Shaping a minibinder to ribosome-binding factor A

How do you hold a protein surface that mixes grease with charge? Our target is ribosome-binding factor A from an unclassified Candidatus Dependentiae bacterium, possibly a single domain of it. The site spans helices, strands and a loop, with leucines and aromatic rings among amides and charged groups. A binder must cover the oily parts without leaving polar ones buried and unpartnered.

Here is the target: MKSVSEIKRARKESQLQRVVSQLLLEQTLDDPILKGIFVNRAELNPKKTVCTVLFYSELGKEHFEKILQHLILYKPSLRSAIAREVPGRYTPDIVFRYDDQLIKQLALENLIESLKD

And here is our starting binder, 93 residues long: SAFEAMVEKLSEEEVKKLLEAVREAKREYLEKNMSIEEFEKMFRIVSFKYLKGPFLIFLYLFVMKRVRKGETPEEALNKAREFLEERLRRLEQ

In silico complex, binder last:
Amino acid sequence: MKSVSEIKRARKESQLQRVVSQLLLEQTLDDPILKGIFVNRAELNPKKTVCTVLFYSELGKEHFEKILQHLILYKPSLRSAIAREVPGRYTPDIVFRYDDQLIKQLALENLIESLKD
Amino acid sequence: SAFEAMVEKLSEEEVKKLLEAVREAKREYLEKNMSIEEFEKMFRIVSFKYLKGPFLIFLYLFVMKRVRKGETPEEALNKAREFLEERLRRLEQ
Repeated sequence: MKSVSEIKRARKESQLQRVVSQLLLEQTLDDPILKGIFVNRAELNPKKTVCTVLFYSELGKEHFEKILQHLILYKPSLRSAIAREVPGRYTPDIVFRYDDQLIKQLALENLIESLKD
Repeated sequence: SAFEAMVEKLSEEEVKKLLEAVREAKREYLEKNMSIEEFEKMFRIVSFKYLKGPFLIFLYLFVMKRVRKGETPEEALNKAREFLEERLRRLEQ
């Protein structure tokens, strides 16, 4: 029972990640404000009411924070696409955040490479 | 690099998907005579076709860092392919 519920949540999480990533790629490919922004992953909370989309920015976290208000303009399109393509009774609320864990890994690797010069 | 570290953790299926992305990107680049800006956009699209978030990001950054430092897209893609093929050979033993 617990295992079945977690399997369903994980499947919905994966579907949400695919739909959000595809839509954001398609809508932002030529949007110069969003240049260098990537969706890394999406997380669905245990109650399936909130989907947190985690981003990486080539220009850093401060850049992501500056463009966040622009990125929020895409939420209605994302929710509409999710409602259309992801099975379920309710479309979760969408929250955008920076993926701090990923950036720590990349920053360490860049430092190591610069020391080898 | 993060890409090199990632490659060592990949399953055979994941390595094959990254190789498909690299091969398609190289084919597209060579067939269409792209500028670097066009390559960058195409490479994001091709990478997304085959890859999930962290794999996409690590591969993309590995290639684009090399291109931005002066390697051609073909040279940078070949370097990624070398790491991936090495990993695949070890997995297929």

Every structure and binding effect here is computed, and none is measured. A script picks the edits, and each variant is built on and compared with the best so far, our working design.

We begin with S1H and L61Y. The binder's S1 grazes target E113, while L61, in helix 4, packs against target Y56, E58 and L106. This form of the binder is predicted to grip far less tightly. No reliable bound structure emerges. Tyrosine may be too bulky for the leucine's place, though the histidine could share the blame.

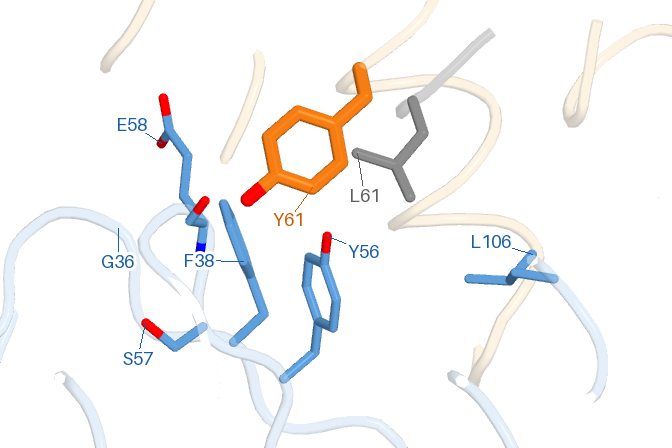
L61Y near target Y56, E58 and L106, with the old side chain gray, the new one orange and target residues blue. Each close-up shows one of several predicted models, with close polar atoms joined by dashes; a bond that most other predictions lack is treated as absent in the text.

Now take K52Q and K65R. The binder's K52, in a loop, brushes target Q17, and K65, in helix 4, brushes target N110. After these edits, the binder is predicted to bind tighter, and we keep both. Q52 hydrogen-bonds to target Q17 and packs on R18, while R65 makes only glancing contact. Binder Y60 also gains a hydrogen bond to target E58. A neutral amide plausibly suits an arginine neighbor better than lysine does, but neither edit is tested alone.

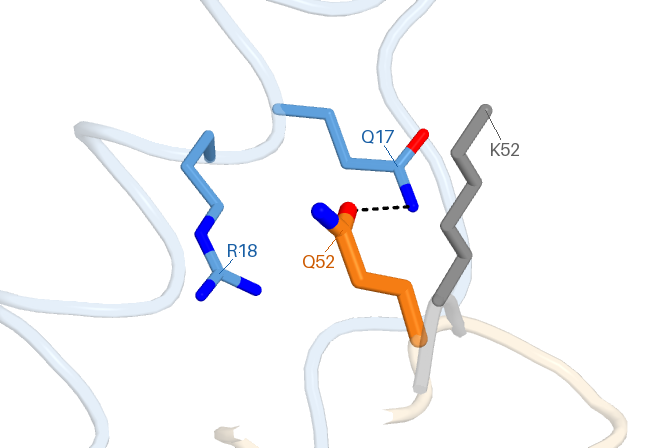
K52Q beside target Q17 and R18.

G53H and P54I change the junction of that loop with helix 4. The glycine lightly touches target Q17, V39 and N40, and the proline target N40 and L102. With this pair, the predicted hold loosens sharply. The binder cannot be placed with confidence. Perhaps the turn needs glycine's flexibility or small size, although either edit could be responsible.

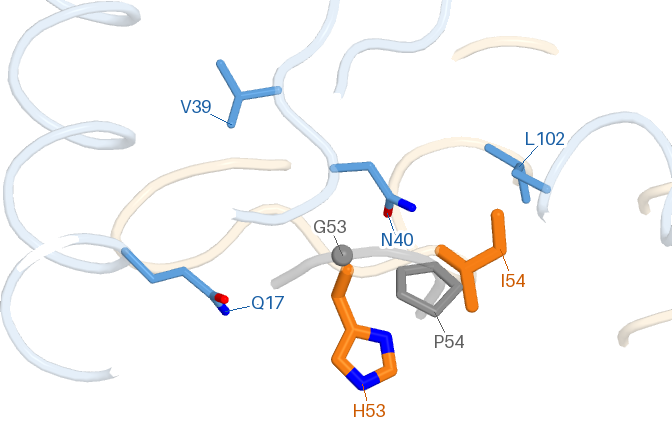
G53H and P54I near target Q17, V39, N40 and L102.

F58I and Y60H both sit in helix 4. The binder's F58 rests on target L102, Q105 and L106, while Y60 packs on target F38 and E58 and hydrogen-bonds to the latter. Relative to the working design, this variant is predicted to bind better, so both edits go forward. H60 still packs on target F38, but I58 has no consistent partner here. These contacts, if anything reduced, don't explain the gain.

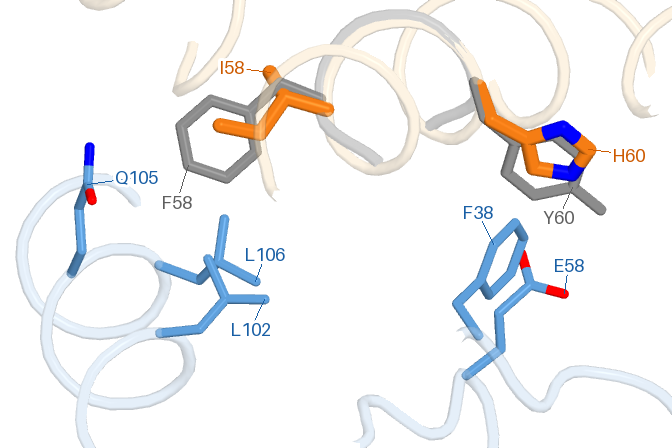
F58I and Y60H with target F38, E58, L102, Q105 and L106.

Staying on helix 4, consider L61A and R68L. The leucine packs on target Y56 and E58, and the arginine forms a salt bridge with that same glutamate. The resulting binder is expected to grip much less tightly. Its position on the target becomes uncertain. Giving up both nonpolar packing and a charge pair is a plausible cause, though we can't apportion the loss.

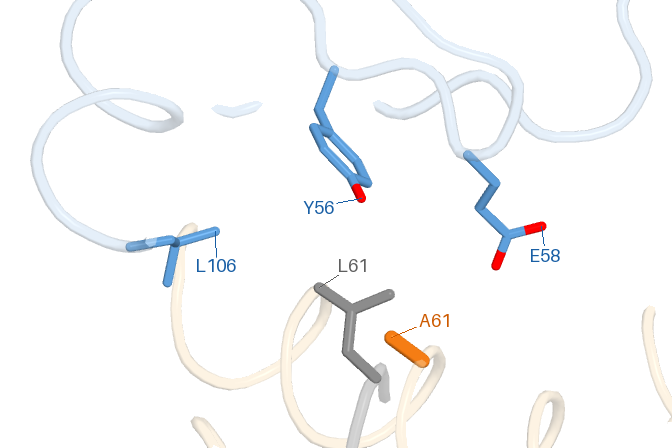
L61A near target Y56, E58 and L106.

I57Y changes a helix 4 residue that lies against target F38, N40 and Y56 on the strands, and also L102. After I57Y, the binder is computed to bind far more loosely. The tyrosine reaches target L106 but leaves N40, and binder F48 loses its packing on target R18. A large ring here may prop the binder out of position.

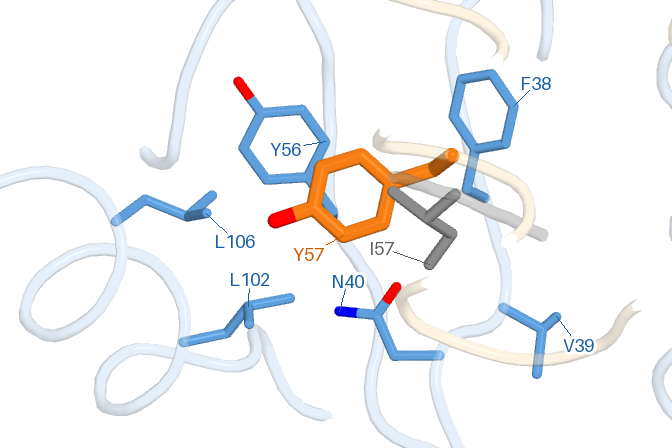
I57Y among target F38, N40, Y56, L102 and L106.

Next come A5R and R44W. The binder's A5, in helix 1, skims target E109. R44, in helix 3, packs on target L25, L29 and F38 and hydrogen-bonds to the backbone of I37. With these edits, the modelled hold weakens greatly. No trustworthy arrangement is found. Tryptophan probably cannot copy arginine's flexible stem and hydrogen-bonding tip, but A5R may matter too.

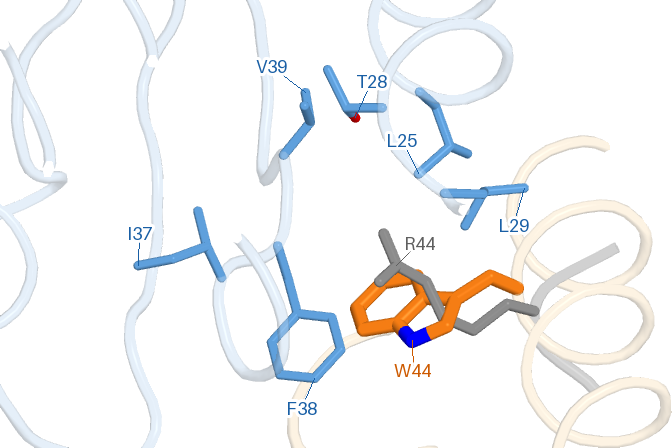
R44W with target L25, T28, L29, I37 and F38.

K41A shortens a helix 3 lysine that leans on target L29. Compared with the working design, it is predicted to bind about the same, and we leave the lysine in place. Alanine only just reaches the leucine, which suggests that this contact contributes little.

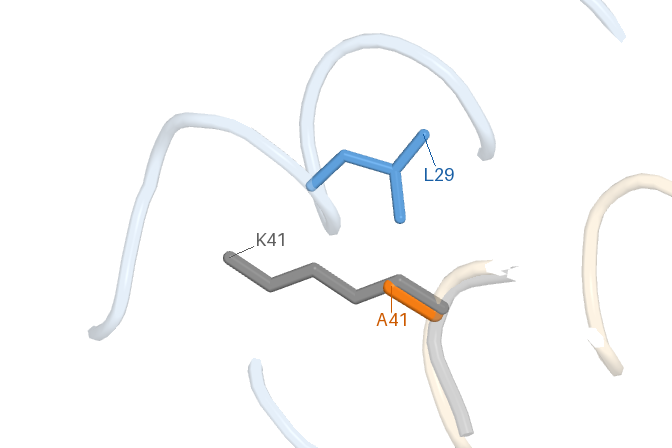
K41A beside target L29.

Now consider E40N and G53A. The binder's E40, in helix 3, lies near the like charge of target E58, and G53 skirts target Q17, V39 and N40. This form is predicted to grip far less tightly. The repulsion is gone, and A53 packs on target N40. Binder H60 gains a hydrogen bond to target E58, but L61 and R68 lose that partner, and R44 leaves target L25. Even a methyl group at binder position 53 may shift the fit, in line with the G53H variant, though neither substitution comes alone.

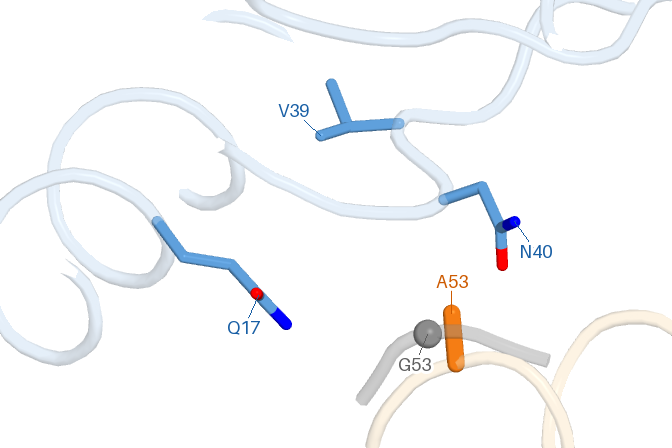
G53A near target Q17, V39 and N40.

F48I replaces a helix 3 ring that covers target R18, S21, Q22 and L25, at a position whose backbone hydrogen-bonds to R18. After F48I, the binder is expected to bind as before, and phenylalanine stays. Isoleucine gives up target R18, which binder Q52 packs against, and keeps the rest. A sizeable nonpolar group seems to be enough.

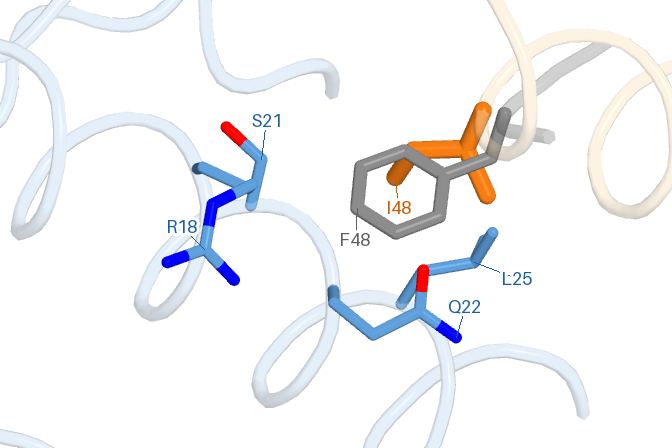
F48I against target R18, S21, Q22 and L25.

S1D and L56F alter the binder's first residue, which brushes target E109 and E113, and a helix 4 leucine lying on target F38. With both, the computed hold loosens. F56 still packs on target F38, and D1 grazes target E109, N110 and E113. An acid near two glutamates could be repelled, or the ring could fit less well; the contacts don't settle it.

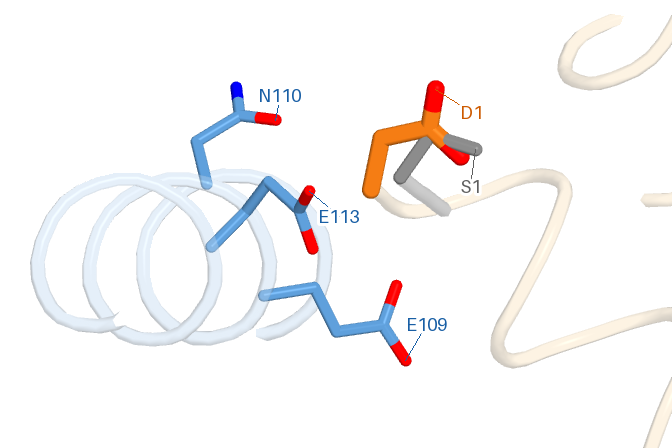
S1D near target E109, N110 and E113.

P54K changes the proline at the start of helix 4, which has only a faint contact with target N40. Relative to the working design, P54K is predicted to bind better, and we adopt it. The backbone of K54 now hydrogen-bonds to target N40, its side chain packs on target L102, and binder Q52 settles against target Q17. Replacing proline frees a backbone NH, and lysine's long stem can lie along a leucine; both may help. Isoleucine also offers that NH, but its variant carried G53H too.

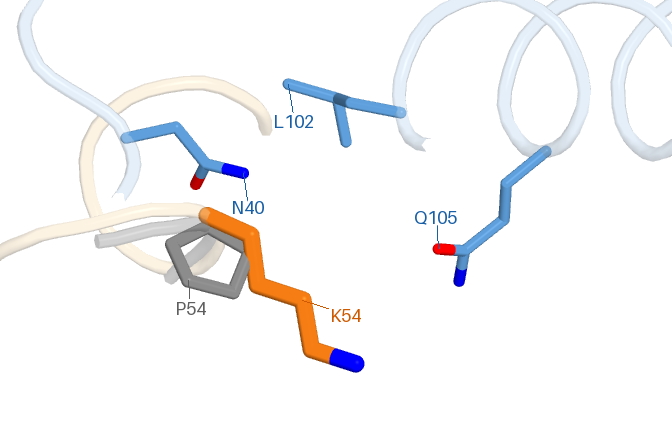
P54K with target N40, L102 and Q105.

S1Q and L56I revisit the binder's serine, at the fringe of target N110 and E113, and its leucine on target F38. This version is expected to grip about as tightly, so the working design stands. Both new residues keep the old partners. Apparently a neutral first residue and a similarly sized aliphatic group are tolerated.

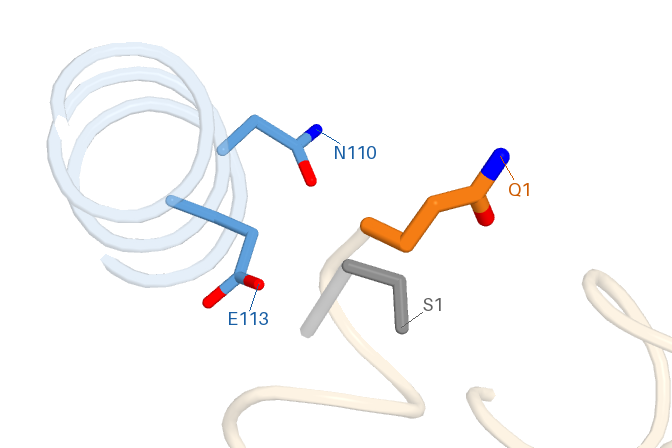
S1Q near target N110 and E113.

I57F returns to the isoleucine packed on target F38, N40 and Y56. After I57F, the binder is predicted to bind much more loosely. The ring spreads onto target S57, E58 and L102 but abandons N40. Binder F48 loses its hydrogen bond to target R18, Q52 its packing on target Q17, and L61 its packing on target Y56. Since tyrosine fares similarly, the trouble is probably the ring's bulk and shape rather than a hydroxyl.

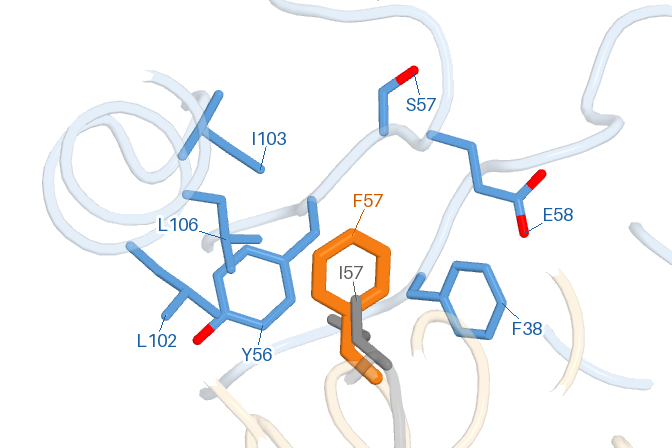
I57F among target F38, Y56, S57, E58 and L102.

I45V and F48D both lie in helix 3, where I45 packs on target L29 and F48 covers target R18, S21, Q22 and L25. With these edits, the predicted hold slackens. Valine makes only light contact, aspartate retains just target L25, and binder R44 loses a hydrogen bond to target T28. The smaller side chains probably cover this helix poorly, and a carboxylate is an awkward partner for leucine.

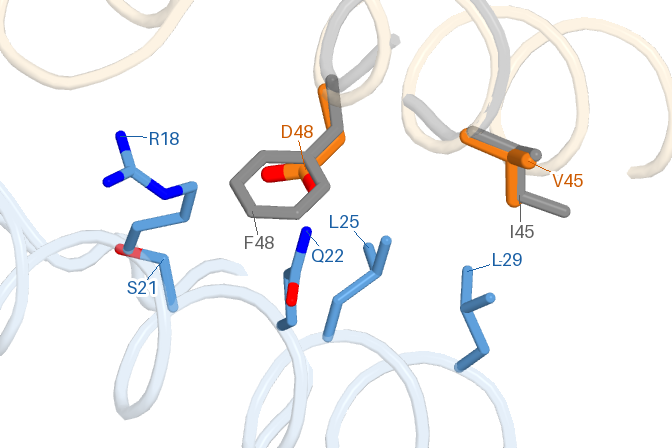
I45V and F48D facing target R18, S21, Q22, L25 and L29.

K54G and L56G remove two helix 4 side chains, which rest on target L102 and F38 respectively. Against the working design, this variant is expected to bind far worse. G54 keeps the backbone hydrogen bond to target N40, but both packing contacts vanish, as do the hydrogen bonds from binder R44 to target T28 and binder F48 to target R18. That surviving bond appears insufficient, and the glycines may also destabilize the helix.

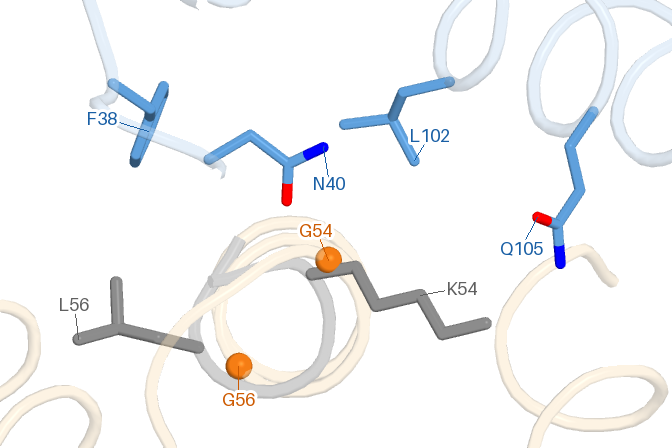
K54G and L56G near target F38, N40, L102 and Q105.

F48E and K49W change neighbors in helix 3, the ring spanning target R18, S21, Q22 and L25 and a lysine that grazes R18. This form is predicted to grip less tightly. E48 packs only on target L25, W49 finds no lasting partner, and binder R44 again loses its bond to target T28. Although both acids at position 48 come with a second edit, their contrast with isoleucine suggests that nonpolar coverage matters more than a charge complementary to target R18.

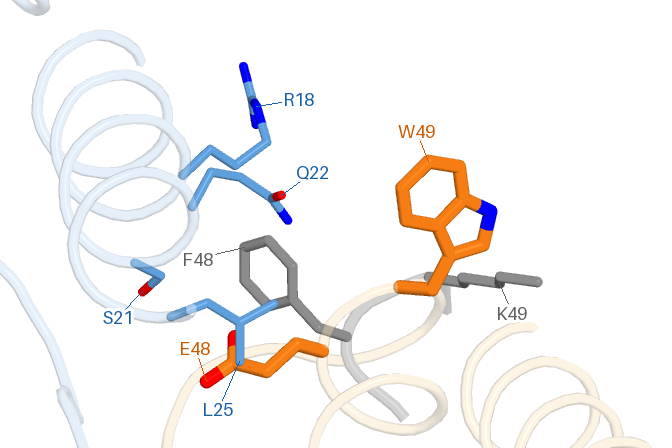
F48E and K49W near target R18, S21, Q22 and L25.

The best design overall carries K52Q, P54K, F58I, Y60H and K65R, and is predicted to bind far better than the start, with a confidently modelled interface.

Its sequence is: SAFEAMVEKLSEEEVKKLLEAVREAKREYLEKNMSIEEFEKMFRIVSFKYLQGKFLIILHLFVMRRVRKGETPEEALNKAREFLEERLRRLEQ

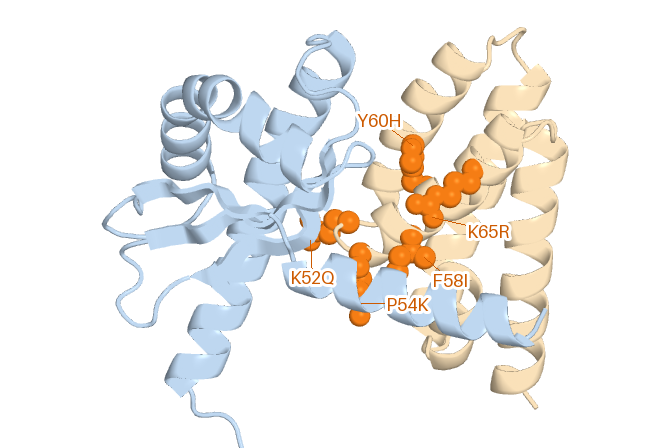
The final complex, with the target pale blue, the binder pale orange and side chains that differ from the start as orange spheres.

So what does this target want? On its strands, the predictions favor compact aliphatic side chains from binder helix 4: isoleucine at 57 against target F38, N40 and Y56, leucine or isoleucine at 56, and leucine at 61. Binder H60 adds to the cover on target F38, I58 rests on target L106 in the final model, and R68 pairs with target E58.

Along the target helix bearing L25, they favor phenylalanine or isoleucine at binder position 48, with I45 and the hydrogen-bonding R44 retained, while K41 seems dispensable. Between the binder's helices, they favor glutamine at 52, glycine at 53 and lysine in place of proline at 54, the only gain traced to a single edit.

The clearest thing to avoid is an aromatic ring at binder position 57. More tentatively, since the evidence comes from paired edits, the predictions discourage acids at 48, any side chain at 53, tryptophan at 44, resizing 61 and stripping helix 4 of its packing groups.